# Fitting an Antibody to a MerR-Family Regulator, Mutation by Mutation

Target, a MerR-family transcriptional regulator from Bacillota, possibly a single domain of it: MNTFNLKETTALLHSYGFKCDTEMVSHWISEGNIKSIENGGAYEVLEEEVYRFIEAYRLEGTAFEEGIDDQTMIGRLLEEITDLKKQIVKLQEEKAELEDQLGIMPF

Starting antibody, heavy-chain and light-chain variable domains: VH: QVQLQQSGSEMARPGASVKLPCKASGDTSKFYVIHWVKQRHGHGPEWIGNIFTKAGVTNYAEKFKNKVTLTVDRSSRTVYMHLSRLTSEDSAVYYCTRSGLDLYLQYWGQGTSLTVSS VL: DILMTQTPLSLPVSLGDQASISCRSSQNLLDYDGFNSLEWYLQRPGQSPKLLIYKASNRASGVPDRFSGSGSGTDFTLKISRVEAEDLGIYYCFQNVVDIGTFGGGTKLEIK

This is the structural model for those sequences.
């Protein structure tokens, strides 16, 4: 079971796409968002707790957020479907515009 | 053993751009960070920036923020440093160096000597 | 930005002498974890830098016992108990806090 200090935890988060600094990570630990074992005033962060934080962070506000009820989940899924439909229409319009520029007839 | 392969010499004219490769081999660690260091002849090194190669997150020293762009090709384990709007002040040896999550600059390339002359 | 100031710029020695090199940072390098994010590197002539010391006082693998690092916060020292010919070169202190690194200006260890 690997443990990381504050700097290593911050570097691990960078490796997963988080552009954060050690102050931000320190705050996440103090708020309980990242679980840490304190040993002599030093942080020991389990690797699995970092992955759990990443998953929860990416899911926050989505239909898959931990701890929401079914009604909230369904509402968020319907909103996402609506947003995806809007994106599809936008991309179809962009594709058609590009096809006109290239002299290709849209299907 | 981790090895960092750099080109030996590069030549460029003022105002041009160059792309310096750094290929990591010999170690397939899941997490590695490539740092770049500028060293002009007779001067100390300057840390340019780093790239966290898994997701491509970059950080730059303020002096280099508008001069340098770091990119990674993960399939070849090659990081590229792009230098733009070259001047004679960009003539230097450029080292790439690799760390893990600890950020210790343990593995160093042999350096690329860039000469910018009119 | 964090500034790193090394003294002296040049340190002439005789082989077998003790050498002492100082590094001062503009900011406290002691992390919440109780360790100092300070490293020492040696650059021998014609070579790339090599890691000597990490966490202010820990020797990297293969580094002889005659090298020792000390200090905390903003003031750090590298000592060489008995200088050998292979120790000649330029010594740099370095700090790295994930998104920014800074080298000191260097101390050249050379023969009198």
């Amino acid at each position: 079971m690997n443990t990381f200090n504050l700097k290593e935890t911050t570097a691990l988060l960078h490796s997963y796409g988080f552009k954060c600094d050690t102050e931000m990570v320190s705050h996440w630990i103090s708020e309980g968002n990242i679980k840490s074992i304190e040993n002599g005033g030093a942080y020991e962060v389990l690797e699995e707790e970092v992955y759990r934080f990443i998953e929860a962070y990416r899911l926050e506000g989505t239909a898959f957020e931990e701890g929401i009820d079914d009604q909230t989940m369904i509402g968020r899924l319907l909103e996402e479907i609506t947003d995806l439909k809007k994106q599809i229409v936008k991309l179809q319009e962009e594709k058609a515009e590009l096809e006109d520029q290239l002299g290709i007839m849209p299907f | 053993q981790v090895q960092l392969q750099q080109s030996g010499s590069e030549m460029a004219r003022p105002g041009a751009s160059v792309k310096l490769p750094c290929k990591a081999s010999g170690d397939t660690s899941k997490f590695y960070v490539i740092h770049w260091v500028k060293q002009r002849h007779g001067h100390g090194p300057e840390w340019i920036g780093n790239i966290f190669t898994k997701a491509g997150v970059t950080n730059y020293a303020e002096k280099f923020k508008n001069k340098v762009t770091l990119t990674v090709d993960r399939s070849s384990r090659t990081v590229y440093m792009h230098l733009s709007r070259l001047t004679s002040e960009d003539s230097a040896v450029y080292y790439c160096t690799r760390s893990g999550l600890d950020l210790y600059l343990q593995y160093w390339g042999q350096g690329t000597s860039l000469t910018v002359s009119s | 930005d964090i500034l790193m100031t090394q003294t002296p710029l040049s340190l002439p020695v005789s082989l077998g002498d003790q050498a002492s090199i100082s590094c001062r940072s503009s900011q406290n390098l002691l992390d919440y974890d109780g360790f100092n994010s300070l490293e020492w590197y040696l650059q021998r002539p014609g070579q790339s830098p090599k890691l000597l010391i990490y966490k202010a006082s820990n020797r990297a693998s293969g580094v002889p016992d005659r090298f020792s690092g000390s200090g905390s916060g903003t003031d750090f020292t590298l000592k060489i108990s008995r200088v050998e010919a292979e120790d000649l070169g330029i010594y740099y202190c370095f700090q790295n806090v994930v998104d920014i690194g800074t080298f000191g200006g260097g101390t050249k260890l050379e023969i009198k």

Residues are numbered sequentially along each chain, not by an antibody numbering scheme.

The site lies near the start of the target. Its helices offer a mostly greasy strip, with Leu6, Ala11 and Leu12 beside Thr10, His14, Ser15 and Tyr16, and Lys7 adds a positive charge. Around this strip lie the loop residues Phe4, Asn5, Gly17 and Lys19, and the strand residue Tyr43. In the starting model, heavy-chain Phe31, Phe52 and Leu101 cover the greasy strip. Light-chain Tyr32, Asp33 and Val98 hold the neighbouring edge, around target Leu6, Asn5 and Thr10.

Every structure and every binding outcome here is a computer prediction; nothing has been measured in a laboratory, so whether any of these antibodies really binds is unknown. Each mutant is built from the working design, the best one so far, and is compared with it.

## 1. Heavy-chain positions 31 and 103

Q: What happens with glycine in place of heavy-chain Phe31, in CDR-H1, and tyrosine in place of heavy-chain Leu103, in CDR-H3?

A: Predicted binding is sharply reduced, and the working design stays as it is. Phe31 had rested on target Leu12, Ser15 and Tyr16, and Leu103 on target Lys7. The mutant's model is too uncertain to show what replaces those contacts. Glycine has no side chain to cover the target, which probably hurts, but the share due to tyrosine can't be separated.

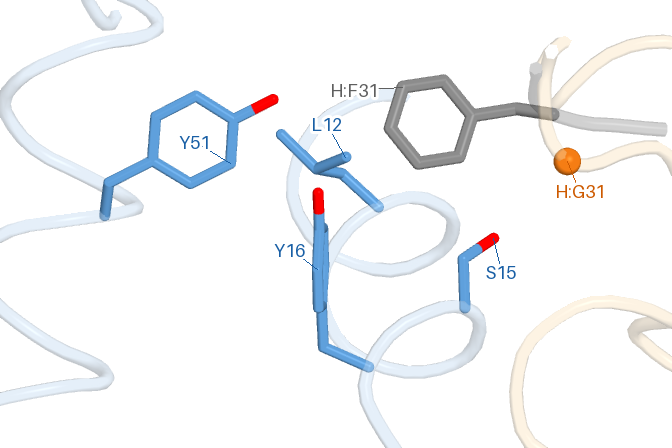
Glycine in place of heavy-chain Phe31, laid onto the earlier pose, near target Leu12, Ser15, Tyr16 and Tyr51; old side chain gray, new one orange, target residues blue. These views use one predicted model apiece and draw its polar contacts as dashes; only those that persist from model to model count as bonds in the text.

## 2. Light-chain positions 32 and 37

Q: How does the antibody fare with phenylalanine in place of light-chain Tyr32 and tyrosine in place of light-chain Ser37, both in CDR-L1?

A: This mutant ranks higher in predicted binding, and both mutations are carried forward. Position 37 had hardly met target Lys7, and its new tyrosine now lies against it. Position 32 trades target Leu6 for Glu23 while keeping Ser26. Light-chain Val98 also gains target Lys7 and Ala11, while light-chain Asp33 loses a hydrogen bond to the backbone of target Tyr43. The larger side chain at 37 plausibly helps by covering more of Lys7, though the two mutations are not tested apart.

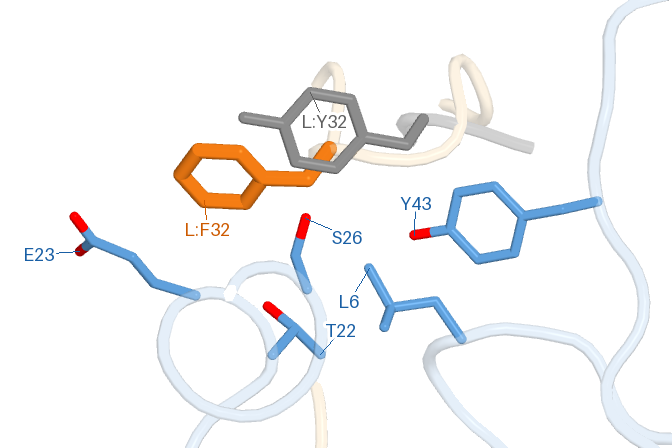
Phenylalanine in place of light-chain Tyr32, near target Leu6, Thr22, Glu23, Ser26 and Tyr43.

## 3. Heavy-chain position 59 and light-chain position 37

Q: What is the effect of phenylalanine in place of heavy-chain Asn59, in CDR-H2, together with asparagine in place of light-chain Tyr37?

A: The modelled interface improves again, and the working design takes on both mutations. Asn59 had only grazed target His14 and Lys19; Phe59 lies firmly against both. Asn37 keeps the contact with target Lys7 despite being smaller than tyrosine. Heavy-chain Phe52 gives up target Ser15. The broad ring at 59 is a likely contributor, but the pairing leaves the credit shared.

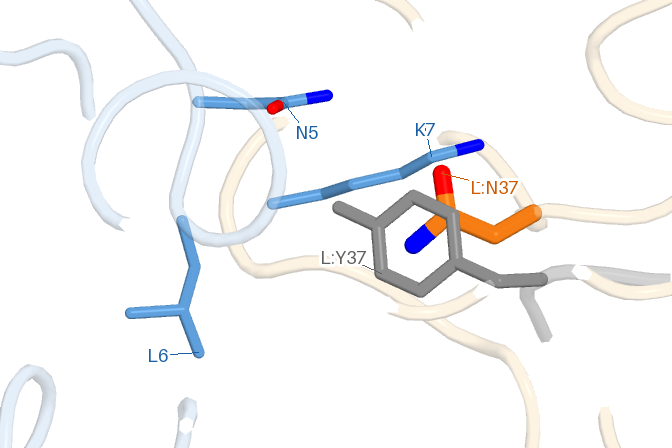
Asparagine in place of light-chain Tyr37, near target Asn5, Leu6 and Lys7.

## 4. Heavy-chain positions 102 and 103

Q: Can CDR-H3 take glutamate in place of heavy-chain Asp102 and proline in place of heavy-chain Leu103?

A: The mutant is predicted to bind far more weakly, so neither mutation is kept. In the working design, the backbone of Asp102 hydrogen-bonds to target Lys7, and the Leu103 side chain packs against the same lysine. No dependable pose emerges for the mutant. Proline is rigid and may disturb the loop's backbone, but glutamate could also be to blame.

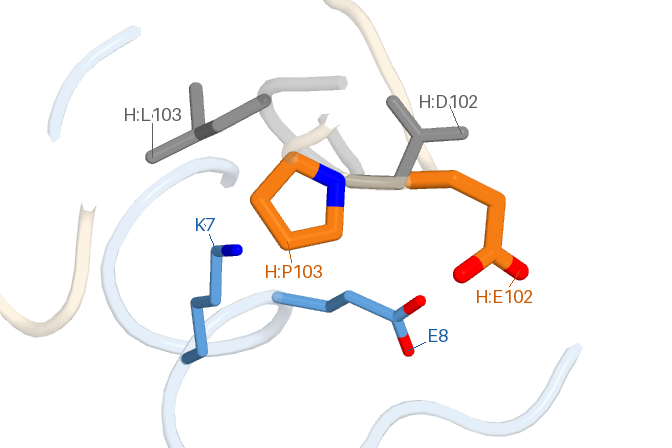
Glutamate in place of heavy-chain Asp102 and proline in place of heavy-chain Leu103, laid onto the earlier pose, near target Lys7 and Glu8.

## 5. Light-chain positions 33 and 99

Q: What follows from valine in place of light-chain Asp33, in CDR-L1, and arginine in place of light-chain Asp99, in CDR-L3?

A: Predicted binding falls steeply, and the working design is unchanged. Asp33 had both packed against target Asn5 and hydrogen-bonded to it, while Asp99 only skimmed target Asp21. The mutant's contacts can't be read with confidence. Valine's side chain cannot form hydrogen bonds, so losing the link to Asn5 is a reasonable suspect. Arginine's part remains open.

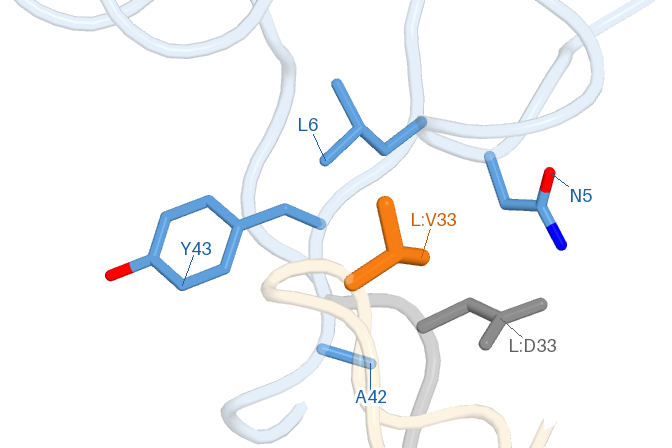
Valine in place of light-chain Asp33, laid onto the earlier pose, near target Asn5, Leu6, Ala42 and Tyr43.

## 6. Heavy-chain positions 30 and 59

Q: How does the model respond to isoleucine in place of heavy-chain Lys30, in CDR-H1, and glutamine in place of heavy-chain Phe59, in CDR-H2?

A: The mutant ranks lower, by a clear margin, and is set aside. Gln59 still touches target His14 but no longer covers Lys19. Ile30 drops the slight contacts that Lys30 had with target Tyr16 and Tyr51. Heavy-chain Phe52 regains Ser15 and light-chain Phe32 picks up Glu44, yet these gains don't make up the difference. Glutamine lacks the flat aromatic surface of phenylalanine, which may be part of the reason.

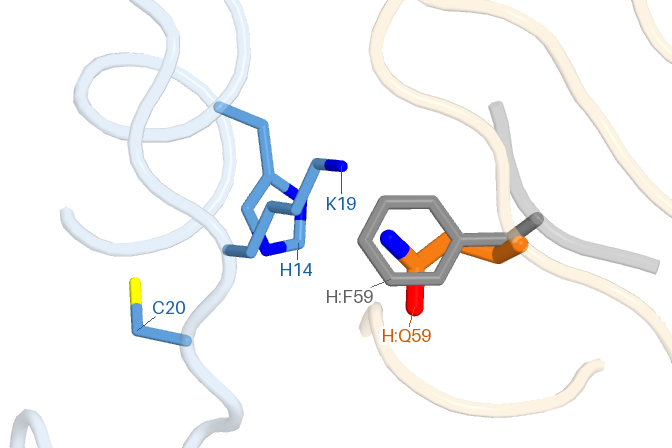
Glutamine in place of heavy-chain Phe59, near target His14, Lys19 and Cys20.

## 7. Heavy-chain position 102 and light-chain position 37

Q: What if glutamate stands in place of heavy-chain Asp102 and isoleucine in place of light-chain Asn37?

A: The modelled interface deteriorates badly, and the working design stands. The antibody shifts on the target, and neither mutated residue keeps a steady contact. The backbone hydrogen bond from position 102 to target Lys7 is gone, as are the Lys7 contacts of heavy-chain Leu103 and light-chain position 37. Light-chain Asp31 also lets go of target Asn5 and Leu6. Greasy isoleucine is probably a poorer neighbour for charged Lys7 than polar asparagine, but the glutamate may matter as much.

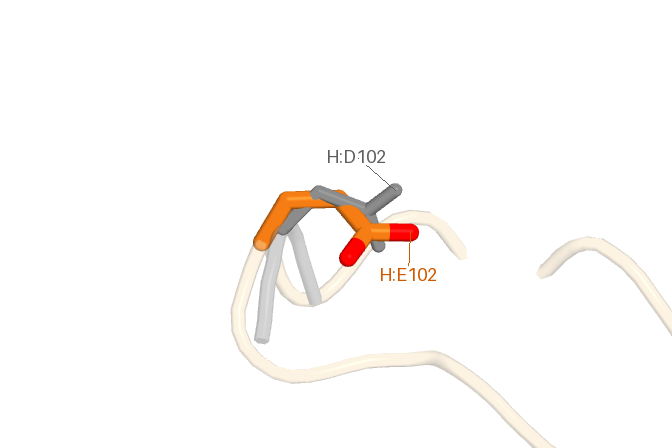
Glutamate in place of heavy-chain Asp102, with the old binder laid onto the new pose; no target residue is close enough to be drawn.

## 8. Heavy-chain position 54 and light-chain position 33

Q: What changes with arginine in place of heavy-chain Lys54, in CDR-H2, and asparagine in place of light-chain Asp33, in CDR-L1?

A: This mutant ranks far lower, and both mutations are dropped. Lys54 had packed on target Ser15 and Tyr16. In the shifted pose, Arg54 instead meets a distant stretch of the target: it forms salt bridges with Glu97 and Asp100, packs on Ala96, and its backbone hydrogen-bonds to Glu93. Asn33 has no steady contact, and light-chain Asp31 loses its hold on Asn5 and Leu6. New salt bridges are no sign of success when the original site is lost. Which mutation causes the move is unclear.

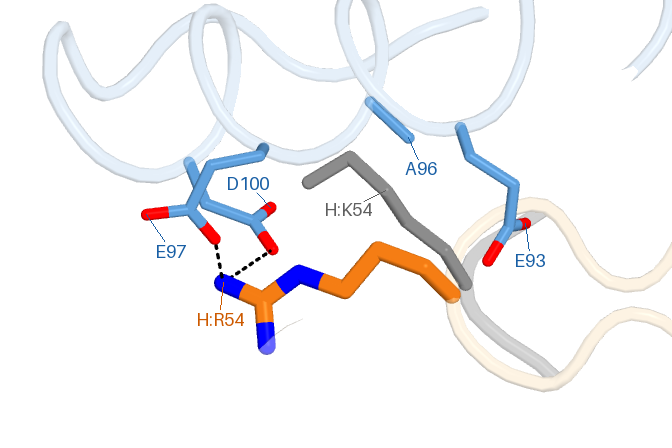
Arginine in place of heavy-chain Lys54, with the old binder laid onto the new pose, near target Glu93, Ala96, Glu97 and Asp100.

## 9. Heavy-chain position 59 and light-chain position 32

Q: How well do serine in place of heavy-chain Phe59 and isoleucine in place of light-chain Phe32 serve the interface?

A: Predicted binding is severely reduced, and the working design keeps both phenylalanines. Phe59 had covered target His14 and Lys19. Phe32 had nestled among target Asn5, Leu6, Ile29 and Tyr43, with a backbone-to-backbone hydrogen bond to Tyr43. The mutant yields no trustworthy pose. Both mutations remove an aromatic ring, a plausible shared cause.

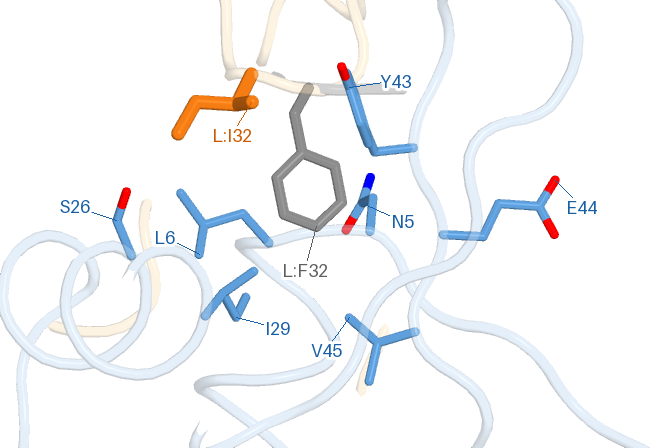
Isoleucine in place of light-chain Phe32, laid onto the earlier pose, near target Asn5, Leu6, Ser26, Ile29, Tyr43, Glu44 and Val45.

## 10. Heavy-chain position 104 and light-chain position 32

Q: And with serine in place of heavy-chain Tyr104, in CDR-H3, and leucine in place of light-chain Phe32?

A: The mutant is predicted to bind more weakly, a plain loss, and the working design is retained. Leu32 holds on to target Leu6 but loses Asn5, Ile29 and Tyr43, including the backbone hydrogen bond. Ser104 gives up only a faint touch on Lys7. Light-chain Asn37 gains a hydrogen bond to Lys7, which does not rescue the result. Leucine is greasy but not aromatic, and that may explain its smaller reach here.

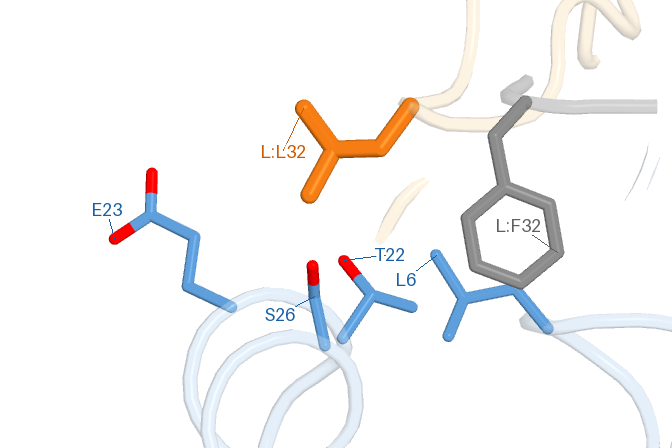
Leucine in place of light-chain Phe32, with the old binder laid onto the new pose, near target Leu6, Thr22, Glu23 and Ser26.

## 11. Heavy-chain positions 52 and 59

Q: Does CDR-H2 accept tryptophan in place of heavy-chain Phe52 and glutamate in place of heavy-chain Phe59?

A: Predicted binding drops a long way, and neither mutation is adopted. On paper Trp52 does well: it packs on target His14 and Ser15, and its side chain hydrogen-bonds to the backbone of Ala11. Glu59 hydrogen-bonds to His14 but no longer packs on Lys19. Losing the ring at 59 may contribute, yet the contacts don't account for so large a fall.

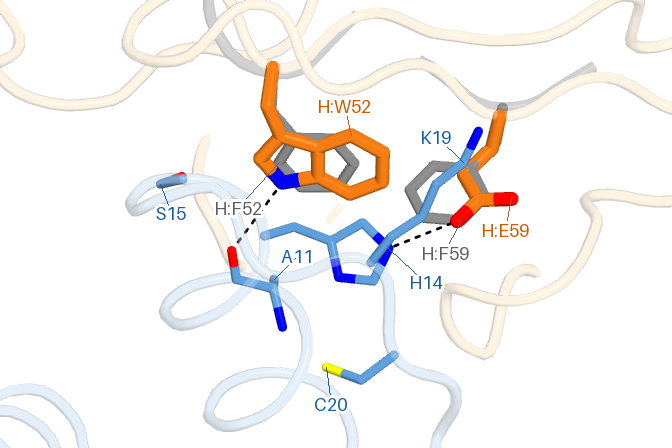
Tryptophan in place of heavy-chain Phe52 and glutamate in place of heavy-chain Phe59, near target Ala11, His14, Ser15, Lys19 and Cys20.

## 12. Heavy-chain positions 52 and 57

Q: What do glycine in place of heavy-chain Phe52 and methionine in place of heavy-chain Val57, both in CDR-H2, do to the model?

A: The modelled interface deteriorates greatly, leaving the working design in place. Phe52 had packed on target Ala11 and His14, and Val57 on Gly17. No reliable contacts can be assigned to the mutant. Glycine leaves nothing to cover the helix, the likelier problem, though methionine's effect is not isolated.

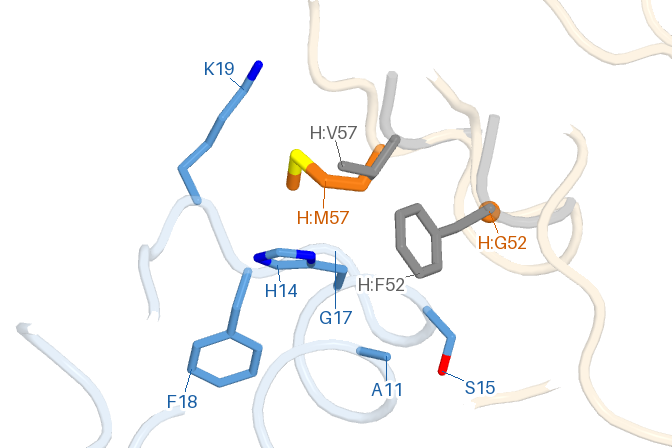
Methionine in place of heavy-chain Val57 and glycine in place of heavy-chain Phe52, near target Ala11, His14, Ser15, Gly17, Phe18 and Lys19.

## 13. Heavy-chain position 101 and light-chain position 98

Q: What is the result of glutamate in place of heavy-chain Leu101, in CDR-H3, and isoleucine in place of light-chain Val98, in CDR-L3?

A: The mutant ranks far lower and goes no further. Leu101 had sat on target Phe4, Ala11 and Leu12, and Val98 on Thr10, Ala11 and His14. The new model is not firm enough to show their successors. A negative charge suits such a greasy patch poorly, so glutamate is the stronger suspect; isoleucine differs much less from valine.

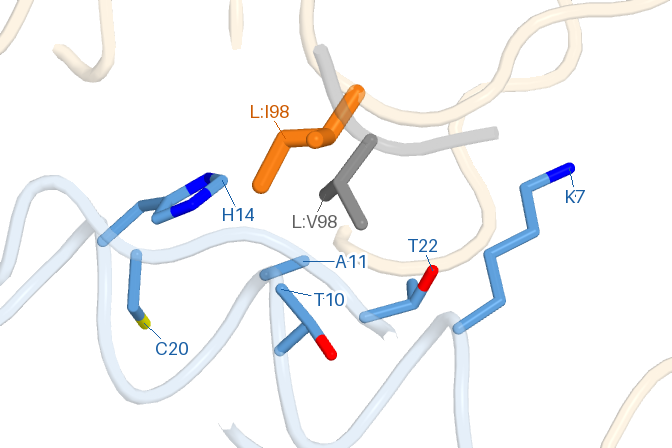
Isoleucine in place of light-chain Val98, laid onto the earlier pose, near target Lys7, Thr10, Ala11, His14, Cys20 and Thr22.

## 14. Heavy-chain position 101 and light-chain position 37

Q: Is the outcome different with an uncharged polar residue, asparagine in place of heavy-chain Leu101, alongside valine in place of light-chain Asn37?

A: No, predicted binding is again heavily reduced, and the working design remains. Leu101's contacts with target Phe4, Ala11 and Leu12 and Asn37's contact with Lys7 have no confident replacement. Polar asparagine probably matches the greasy patch less well than leucine, while valine swaps a polar neighbour of Lys7 for a greasy one. Either could be responsible.

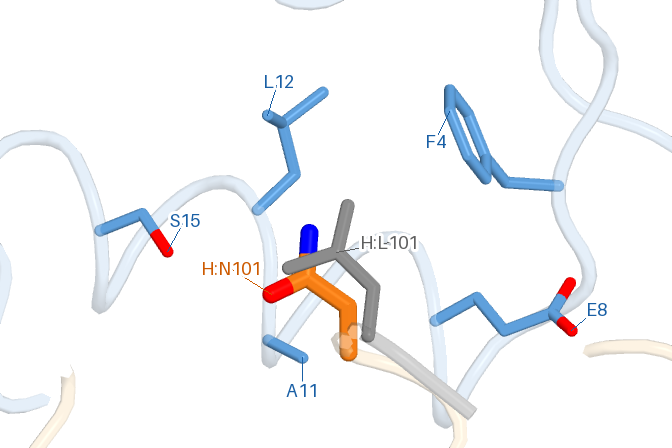
Asparagine in place of heavy-chain Leu101, laid onto the earlier pose, near target Phe4, Glu8, Ala11, Leu12 and Ser15.

## 15. Heavy-chain positions 52 and 59 again

Q: How does tryptophan in place of heavy-chain Phe52 perform when asparagine, the starting residue, returns in place of heavy-chain Phe59?

A: It is predicted to bind much more weakly, and the working design is not altered. The contacts at stake are those of Phe52 with target Ala11 and His14, and of Phe59 with His14 and Lys19; the mutant's own are too uncertain to describe. Asparagine offers less surface than phenylalanine, a possible factor, but tryptophan's share is unresolved.

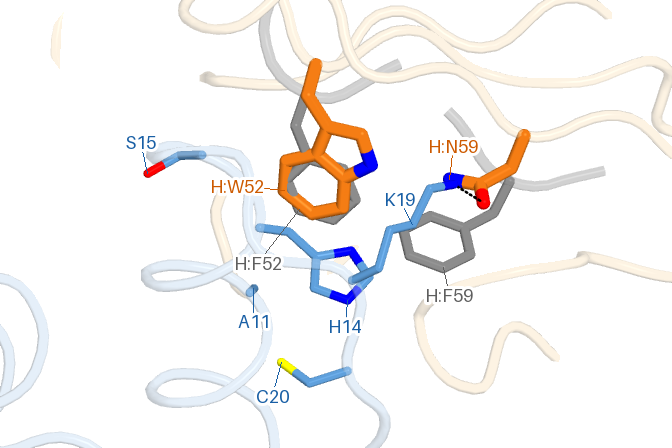
Tryptophan in place of heavy-chain Phe52 and asparagine in place of heavy-chain Phe59, near target Ala11, His14, Ser15, Lys19 and Cys20.

## 16. Heavy-chain position 59 and light-chain position 31

Q: What comes of glutamate in place of heavy-chain Phe59 and asparagine in place of light-chain Asp31, in CDR-L1?

A: Predicted binding is greatly reduced, and both mutations are rejected. The Asp31 side chain had hydrogen-bonded to the backbone of target Leu6 and Lys7 while packing on Asn5 and Leu6. No settled pose shows what asparagine does instead. It is close in size to aspartate but lacks the negative charge, which may matter beside Lys7. Glutamate at 59 clouds the comparison.

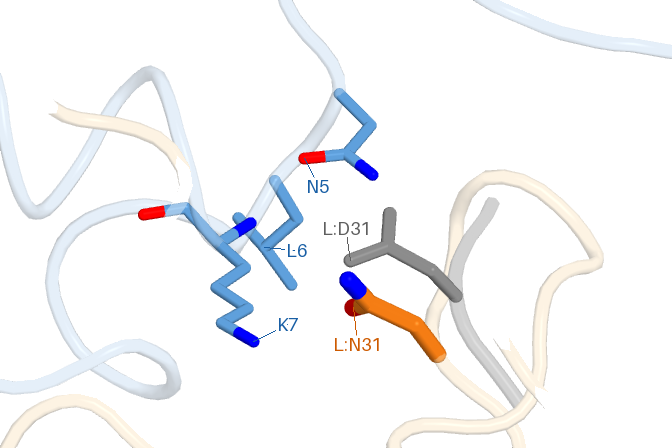
Asparagine in place of light-chain Asp31, laid onto the earlier pose, near target Asn5, Leu6 and Lys7.

## 17. Heavy-chain position 59 and light-chain position 37

Q: Finally, what about leucine in place of heavy-chain Phe59 and serine, the starting residue, in place of light-chain Asn37?

A: The mutant ranks far lower, and the working design holds. Leu59 keeps target His14 but loses Lys19, and the neighbouring backbone hydrogen bond from heavy-chain Thr58 to Lys19 disappears too. Ser37 still touches Lys7, and light-chain Asp99 gains a hydrogen bond to the backbone of Thr22. Leucine's lack of a ring may weaken the hold on Lys19, but the contacts that remain make so large a drop only partly understandable.

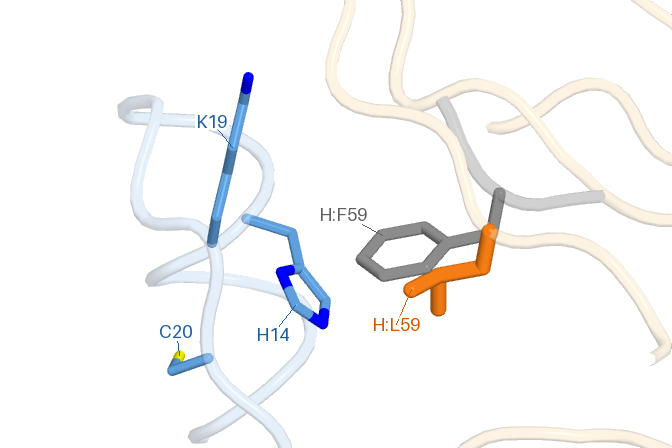
Leucine in place of heavy-chain Phe59, near target His14, Lys19 and Cys20.

## The best design

The best design is the one reached in the third mutant. It differs from the start by phenylalanine at heavy-chain 59, phenylalanine at light-chain 32 and asparagine at light-chain 37, and it ranks far higher in predicted binding than the starting antibody.

Final antibody, heavy-chain and light-chain variable domains: VH: QVQLQQSGSEMARPGASVKLPCKASGDTSKFYVIHWVKQRHGHGPEWIGNIFTKAGVTFYAEKFKNKVTLTVDRSSRTVYMHLSRLTSEDSAVYYCTRSGLDLYLQYWGQGTSLTVSS VL: DILMTQTPLSLPVSLGDQASISCRSSQNLLDFDGFNNLEWYLQRPGQSPKLLIYKASNRASGVPDRFSGSGSGTDFTLKISRVEAEDLGIYYCFQNVVDIGTFGGGTKLEIK

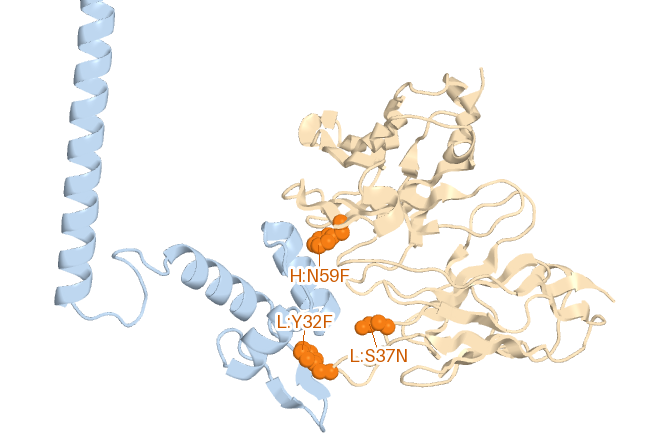
The whole final complex, with the target pale blue, the binder pale orange, and the side chains that differ from the start shown as orange spheres.

## What this target wants from a binder

The predictions favor greasy side chains over the target's helical strip. Heavy-chain Leu101 covers target Phe4, Ala11 and Leu12, and both polar or charged replacements fare far worse. Heavy-chain Phe31 and Phe52 cover the same helix; glycine does badly at each, and tryptophan at 52 fails to help in two pairings.

They also favor aromatic rings at two edges. At heavy-chain 59, phenylalanine beside target His14 and Lys19 outranks every mutant carrying glutamine, serine, glutamate, asparagine or leucine. At light-chain 32, phenylalanine among Asn5, Leu6, Ile29 and Tyr43 outranks those carrying isoleucine or leucine.

Around target Lys7 and Asn5, polar and acidic groups look best. Light-chain Asp31 and Asp33 supply hydrogen bonds, and light-chain Glu39 forms a salt bridge with Lys7 in the final model. Light-chain Asn37 appears better suited to Lys7 than isoleucine or valine. Heavy-chain Asp102 and Leu103 also meet Lys7, and no replacement tried at either is tolerated.

What to avoid, on this evidence, is polarity or charge at heavy-chain 101, loss of the rings, greasy residues at light-chain 37, and changes to the light-chain aspartates. Arginine at heavy-chain 54 also deserves caution, since it appears in a model that leaves the site. Every mutant combines two mutations, so these are leanings rather than proofs, and single mutations would be the natural way to test them.